Interviewer: The target is an HPr family phosphocarrier protein from Paenibacillus: MEKQFTIKNPQGIHARPAGAIMKKATEYANAQIMLEFNGRKVSAKSITGVLTLGMKAGDIITVSAEGDQAAEAIDAVGAVLETVLD

The starting nanobody, numbered sequentially along its chain, is: QVQLVESGGGLVQAGGTLKLSCAASGSISSLDEMAWYRQAPGKQRELVASITFNGITYYADSVKGRFTISKDNAENTLYLRMNSLKPEDTAVYYCKAILVRGPTLYDYWGQGTQVTVSS

Predicted structure:
Amino acid sequence: MEKQFTIKNPQGIHARPAGAIMKKATEYANAQIMLEFNGRKVSAKSITGVLTLGMKAGDIITVSAEGDQAAEAIDAVGAVLETVLD
Amino acid sequence: QVQLVESGGGLVQAGGTLKLSCAASGSISSLDEMAWYRQAPGKQRELVASITFNGITYYADSVKGRFTISKDNAENTLYLRMNSLKPEDTAVYYCKAILVRGPTLYDYWGQGTQVTVSS
Repeated sequence: MEKQFTIKNPQGIHARPAGAIMKKATEYANAQIMLEFNGRKVSAKSITGVLTLGMKAGDIITVSAEGDQAAEAIDAVGAVLETVLD
Repeated sequence: QVQLVESGGGLVQAGGTLKLSCAASGSISSLDEMAWYRQAPGKQRELVASITFNGITYYADSVKGRFTISKDNAENTLYLRMNSLKPEDTAVYYCKAILVRGPTLYDYWGQGTQVTVSS
């Protein structure tokens, strides 16, 4: 199960937005939530992993999830990706 | 405030093994993530490996299969076991800890330990 989201933060996903993504993802304890960009796939629950993607404004990110509440987890994490945080 | 002190660096021949330690001044079980970074002369600091509070790991492609990150919450210590070392692994290795409180992310860095791999 997966959906695509567009990064809205003008400065991209740096430490602060990466922390917000991790916090939201960890609310879904029984879901494996992954972010995919440019052939790399990382856990949304890892701040360091999220930062390695180098996501910038306008980038299209695939959010995938498996496990409990996978659809809800995708939408929730995707909403954070499309939130402007600085 | 968390203080981090790395140890275990040194000179080793190619193919060798080293185990780095990072001792923390407080409980590491409360930290959201810990990581090892490295910086070779003239290069940018780069991620080597990371581990989350619940054990999710990430490894840079250049070290995957050779390096292992782990932590011991009882000893408040992060480890990096480095096998099959190559000259290109020569760098200063830094320990990093991340704590997220509300909207704020706190980074803590150690002073680094030198690893030199001779051919």

Designer: Every structure and every change in binding here is a prediction, not a measurement.

Interviewer: The binder's G102, in CDR3, just grazes target K23. Is G102->A expected to enhance affinity or reduce it?

Designer: It is expected to reduce it. A102 has no steady contact with the target, although the backbone of neighboring P103 gains a hydrogen bond to target R16. Glycine may allow a loop shape that alanine resists, but the contacts don't explain the loss. We keep the starting design.

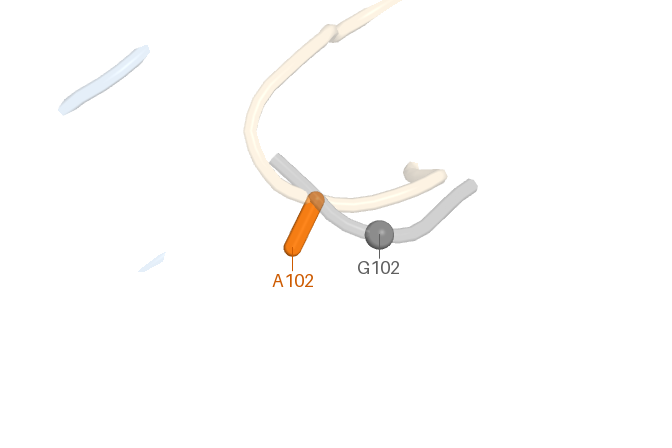
G102->A is shown with no target residue near enough to draw; in close-ups, old side chains are gray, new ones orange and target residues blue. The close-ups each come from a single predicted structure, whose polar contacts are dashed; a bond that most other predictions lack is treated as absent in the text.

Interviewer: Also in CDR3, I98 rests against target I47, and L105 against target A15 and I47. If we make I98->E/L105->V, do we lose affinity?

Designer: Yes, predicted affinity falls sharply, and no reliable complex emerges. A charge beside a hydrophobic patch is probably costly, and the shorter valine may not reach it. Either mutation could be responsible, and neither is kept.

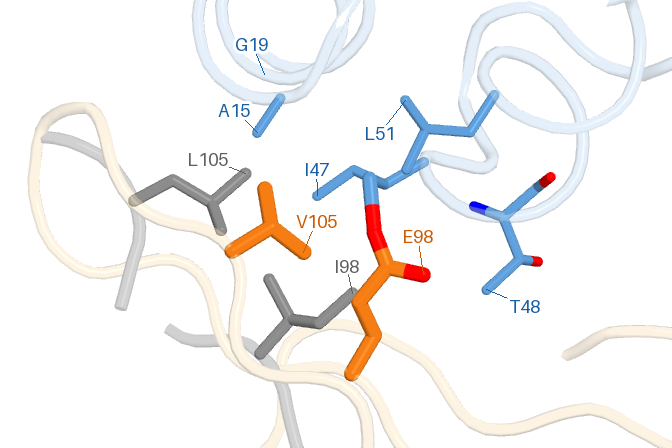
I98->E/L105->V is shown with target A15, G19, I47, T48 and L51.

Interviewer: The binder's T52, in CDR2, touches target S46. What happens to affinity when T52->D is introduced?

Designer: Predicted affinity falls a long way, and the binder's placement becomes uncertain. Aspartate may be hard to bury there, especially as the binder's acidic E33 already engages the same serine. Threonine stays.

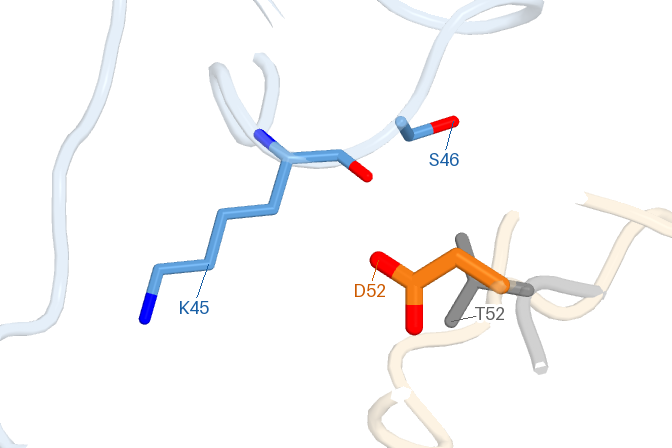
T52->D is shown with target K45 and S46.

Interviewer: Further along CDR2, F53 brushes target T26, and I56 lies against target K45. Should I expect F53->I/I56->D to leave binding intact, or change it?

Designer: Expect a change for the worse, with no dependable model of the complex. Aspartate near lysine sounds attractive, but isoleucine may be useful for covering the lysine's hydrocarbon stem. Losing the ring at 53 could also matter, so we can't assign the blame. Both are dropped.

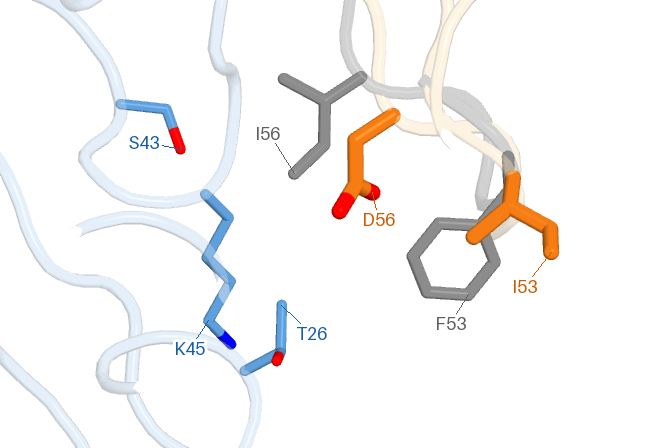
F53->I/I56->D is shown with target T26, S43 and K45.

Interviewer: The binder's S50, in CDR2, sits against target T48. I'm deciding whether to order S50->K. Does it bind better or worse than the best design so far?

Designer: Much worse, by prediction, and it finds no convincing position on the target. Serine seems to fill a tight space, where a long, charged lysine would struggle to fit. The starting design remains the best so far.

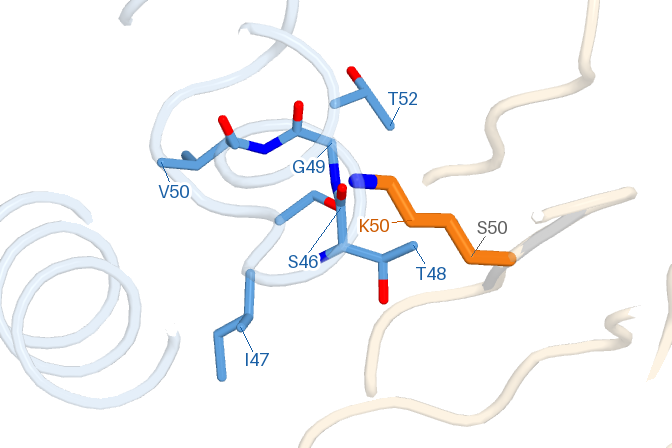
S50->K is shown in superposition with target S46, I47, T48, G49 and T52.

Interviewer: Take that same serine against target T48. Is S50->Y expected to be affinity-enhancing or affinity-reducing?

Designer: Expected to be reducing. Y50 touches target S46 and T48 and hydrogen-bonds to S46, while the binder's P103 meets target R16. But the binder's Y58 loses its contact with target T52. The ring probably crowds its surroundings at a cost the new contacts can't repay, so serine stays.

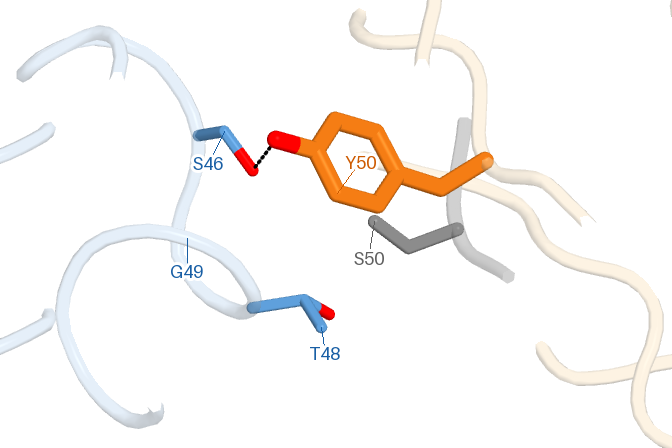
S50->Y is shown with target S46, T48 and G49.

Interviewer: The binder's Y58, in CDR2, leans on target T52, and its I98 on target I47. If we make Y58->W/I98->V, do we lose affinity?

Designer: Yes, the predicted loss is large, and the complex can't be modelled with confidence. Both changes are conservative, yet tryptophan may be too bulky and valine may leave a gap. We can't separate the two effects, and we keep neither.

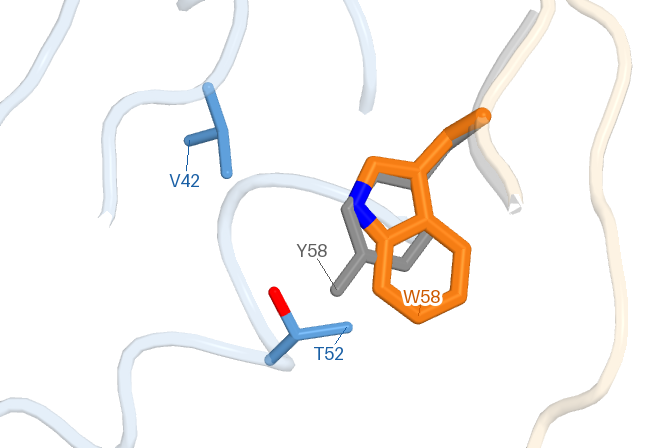
Y58->W, from Y58->W/I98->V, is shown in superposition with target V42 and T52.

Interviewer: In CDR3, V100 contacts target M22 and K23, while Y106 has no steady target contact. What happens to affinity with V100->Y/Y106->T?

Designer: Predicted affinity rises. Y100 lies against target G19 and M22, the binder's P103 meets target R16, and T106 makes no steady contact either. Glycine leaves an open spot on a helix that a flat ring can cover, which is a plausible source of the gain. Still, T106 could act through the loop's shape. Both go forward in the best design so far.

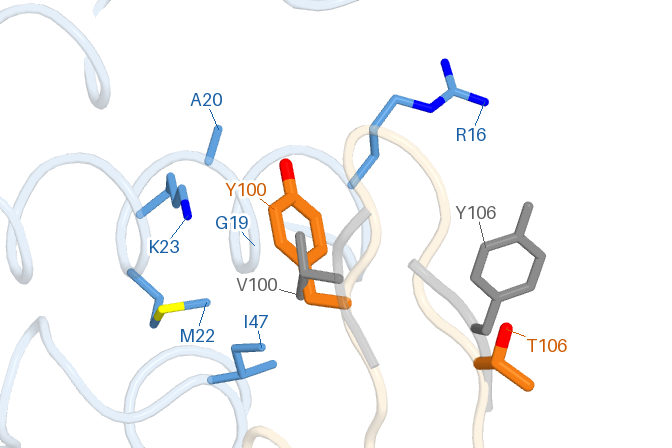
V100->Y/Y106->T is shown with target R16, G19, A20, M22, K23 and I47.

Interviewer: The binder's E33, in CDR1, nestles against target S46 and T48, hydrogen-bonding to both and to the backbone of I47 and T48. Its Y100 covers target G19 and M22. Should I expect E33->N/Y100->T to leave binding intact, or change it?

Designer: Expect it to become far worse, with no trustworthy binding arrangement. Asparagine is shorter than glutamate and uncharged, so it probably can't reproduce that network, and threonine gives up the ring. Either could account for the result. E33 and Y100 stay.

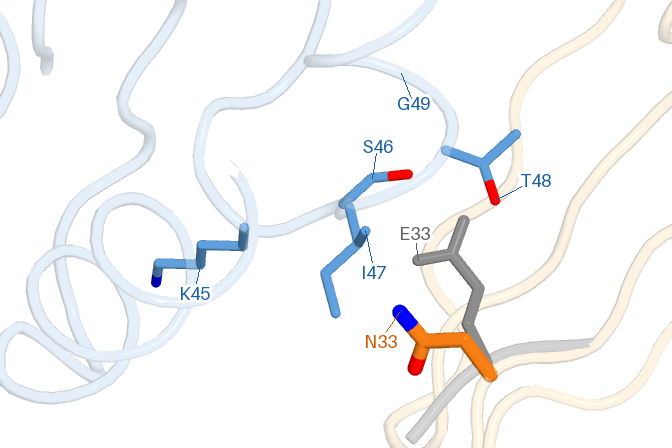
E33->N, from E33->N/Y100->T, is shown in superposition with target K45, S46, I47, T48 and G49.

Interviewer: The binder's D32, in CDR1, now only skims target M22. If I order D32->Y, does it bind better or worse than the best design so far?

Designer: Predicted binding drops steeply, and the binder's position is unresolved. The larger side chain may not be accommodated in this design, but there are no reliable contacts to tell us why. It isn't carried forward.

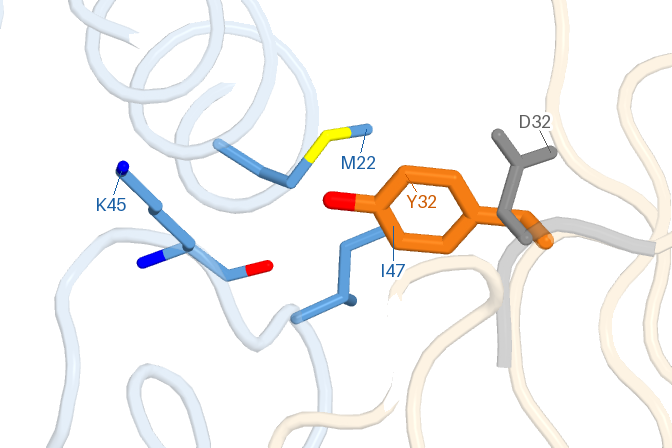
D32->Y is shown in superposition with target M22, K45 and I47.

Interviewer: In the best design so far, the binder's Y58 rests on target V42. Is Y58->K expected to enhance affinity or reduce it?

Designer: It is expected to reduce it greatly. K58 hardly reaches V42, and the binder's S50 loses its contact with target T48. A flexible, charged side chain is probably a poor cover for valine, and nearby target R40 may repel it. We discard it.

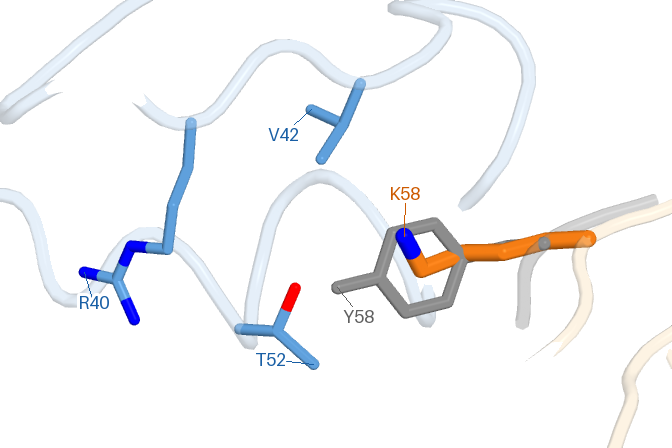
Y58->K is shown with target R40, V42 and T52.

Interviewer: Start again from that tyrosine on target V42. If we make Y58->L, do we lose affinity?

Designer: No, we are predicted to gain it. L58 settles against target T48. Leucine is nonpolar where lysine is charged, and more compact than tyrosine, so it may let the surfaces fit more closely. L58 joins Y100 and T106 in the best design so far.

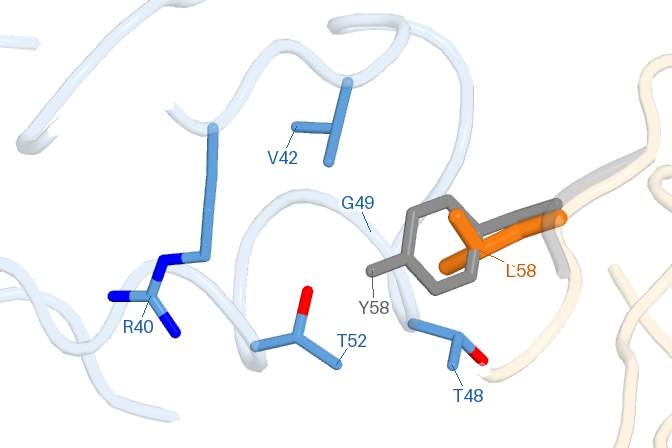
Y58->L is shown with target R40, V42, T48, G49 and T52.

Interviewer: The binder's I98 now lightly touches target I47 and T48, and its Y100 spans target G19, M22 and K23. What happens to affinity when I98->P/Y100->R is introduced?

Designer: Computed affinity falls heavily, and no credible complex forms in the model. Proline removes a backbone hydrogen-bond donor and may distort the base of CDR3, while arginine brings positive charge toward target K23. Both are possible causes, and both mutations are set aside.

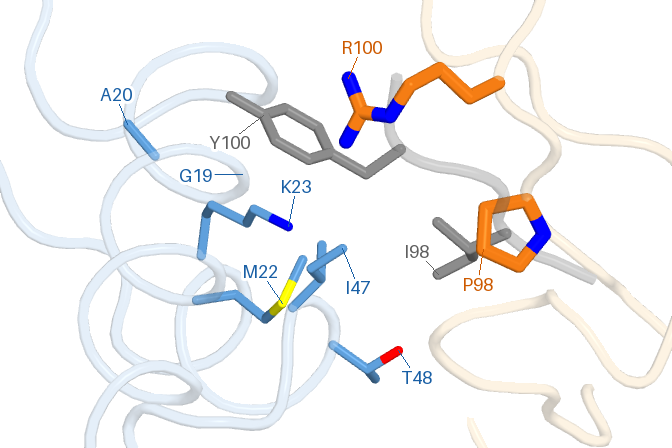
I98->P/Y100->R is shown in superposition with target G19, A20, M22, K23, I47 and T48.

Interviewer: The binder's E33 still hydrogen-bonds to target S46 and T48 and to the backbone of I47 and T48. Should I expect E33->M to leave binding intact, or change it?

Designer: Expect a large change for the worse, with the binder no longer reliably placed. Methionine has similar reach but no carboxylate. Those target residues lie at the start of a helix, where exposed backbone NH groups welcome an acidic partner. This single mutation suggests that length alone isn't enough, so E33 stays.

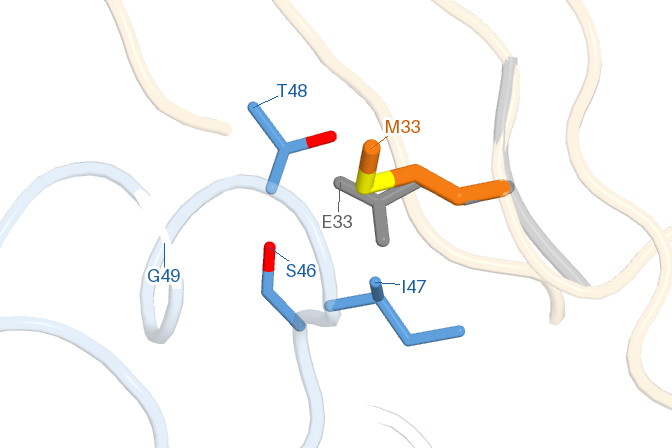
E33->M is shown in superposition with target S46, I47, T48 and G49.

Interviewer: With L58 in place, the binder's D32 makes faint contact with target M22 and I47. I'm weighing an order for D32->Y on this background. Does it bind better or worse than the best design so far?

Designer: Better; predicted binding improves. Y32 fits against target M22, K45 and I47 and hydrogen-bonds to the backbone of K45. Tyrosine seems to suit a nonpolar surface with a polar group at its edge. Yet the same mutation was predicted to do much harm earlier, and the only sequence difference is leucine for tyrosine at 58. Perhaps L58 lets the binder sit so that the ring has room, though the contacts don't establish that. Y32 is carried forward.

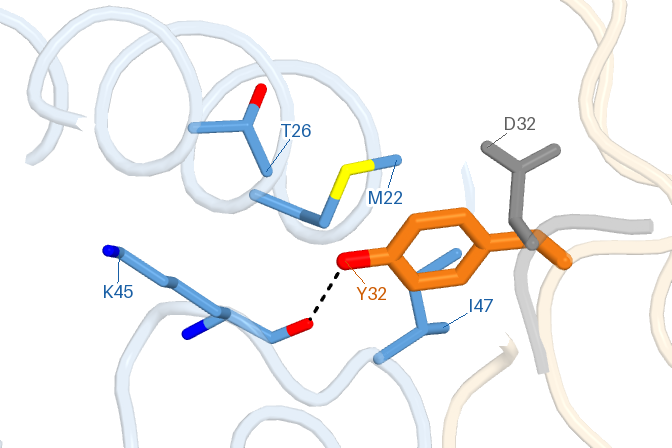
D32->Y is shown with target M22, T26, K45 and I47.

Interviewer: The binder's S50 still sits against target T48. Is S50->R expected to be affinity-enhancing or affinity-reducing?

Designer: Expected to be strongly reducing. The binder adopts a different pose, with R50 hydrogen-bonding to target Q11 and H14 and lying against H14. As with lysine and tyrosine, the side chain is probably too large for the original space. Serine stays.

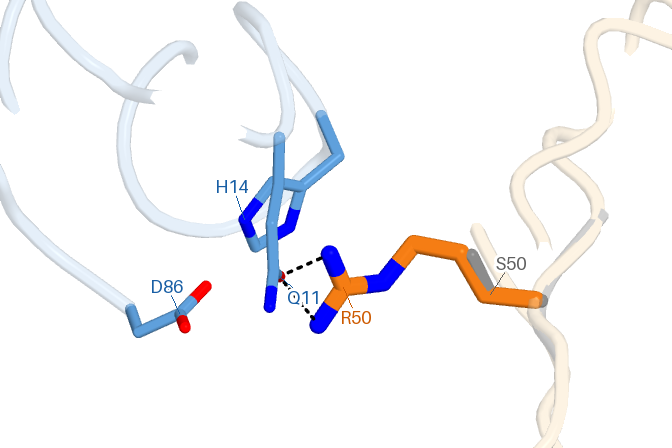
S50->R is shown in superposition with target Q11, H14 and D86.

Interviewer: Which design is best overall?

Designer: The one carrying D32->Y/Y58->L/V100->Y/Y106->T. It is predicted to bind far better than the starting nanobody, with a confidently modelled interface. Its sequence is: QVQLVESGGGLVQAGGTLKLSCAASGSISSLYEMAWYRQAPGKQRELVASITFNGITLYADSVKGRFTISKDNAENTLYLRMNSLKPEDTAVYYCKAILYRGPTLTDYWGQGTQVTVSS

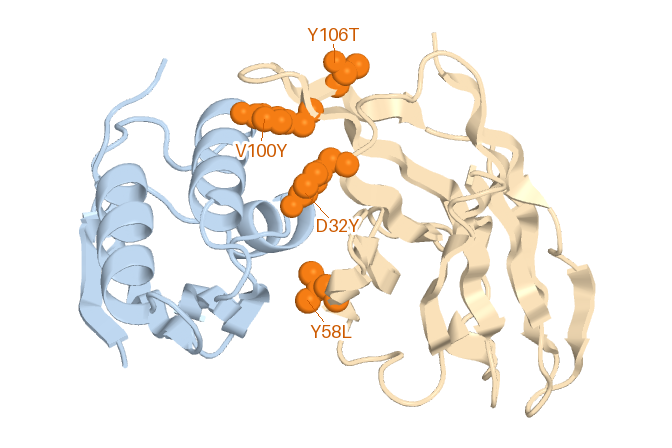
The whole final complex is shown with the target pale blue, the binder pale orange and the side chains that differ from the start as orange spheres.

Interviewer: What does this target want from a binder?

Designer: The predictions favor a glutamate at binder position 33, hydrogen-bonding to the target's S46 to T48 stretch. Around it, they favor a small S50 against target T48, which framework L47 also touches, and an uncharged T52 against target S46.

The rest is largely nonpolar fit. Leucine is favored at 58, where it ends up against target V42, and tyrosine at 32, over target M22, K45 and I47, though only with L58 present. Y100 covers target G19, M22 and K23, and P103 meets target R16. I98 and L105 cover target I47, and I56 lies along target K45. Support for residues 56, 98, 100 and 105 comes only from paired mutations, so it is less certain.

The predictions argue against removing the carboxylate at 33, adding bulk at 50, or placing aspartate at 52 or lysine at 58. They also caution against judging a mutation by its new hydrogen bonds alone, or by its result in just one background.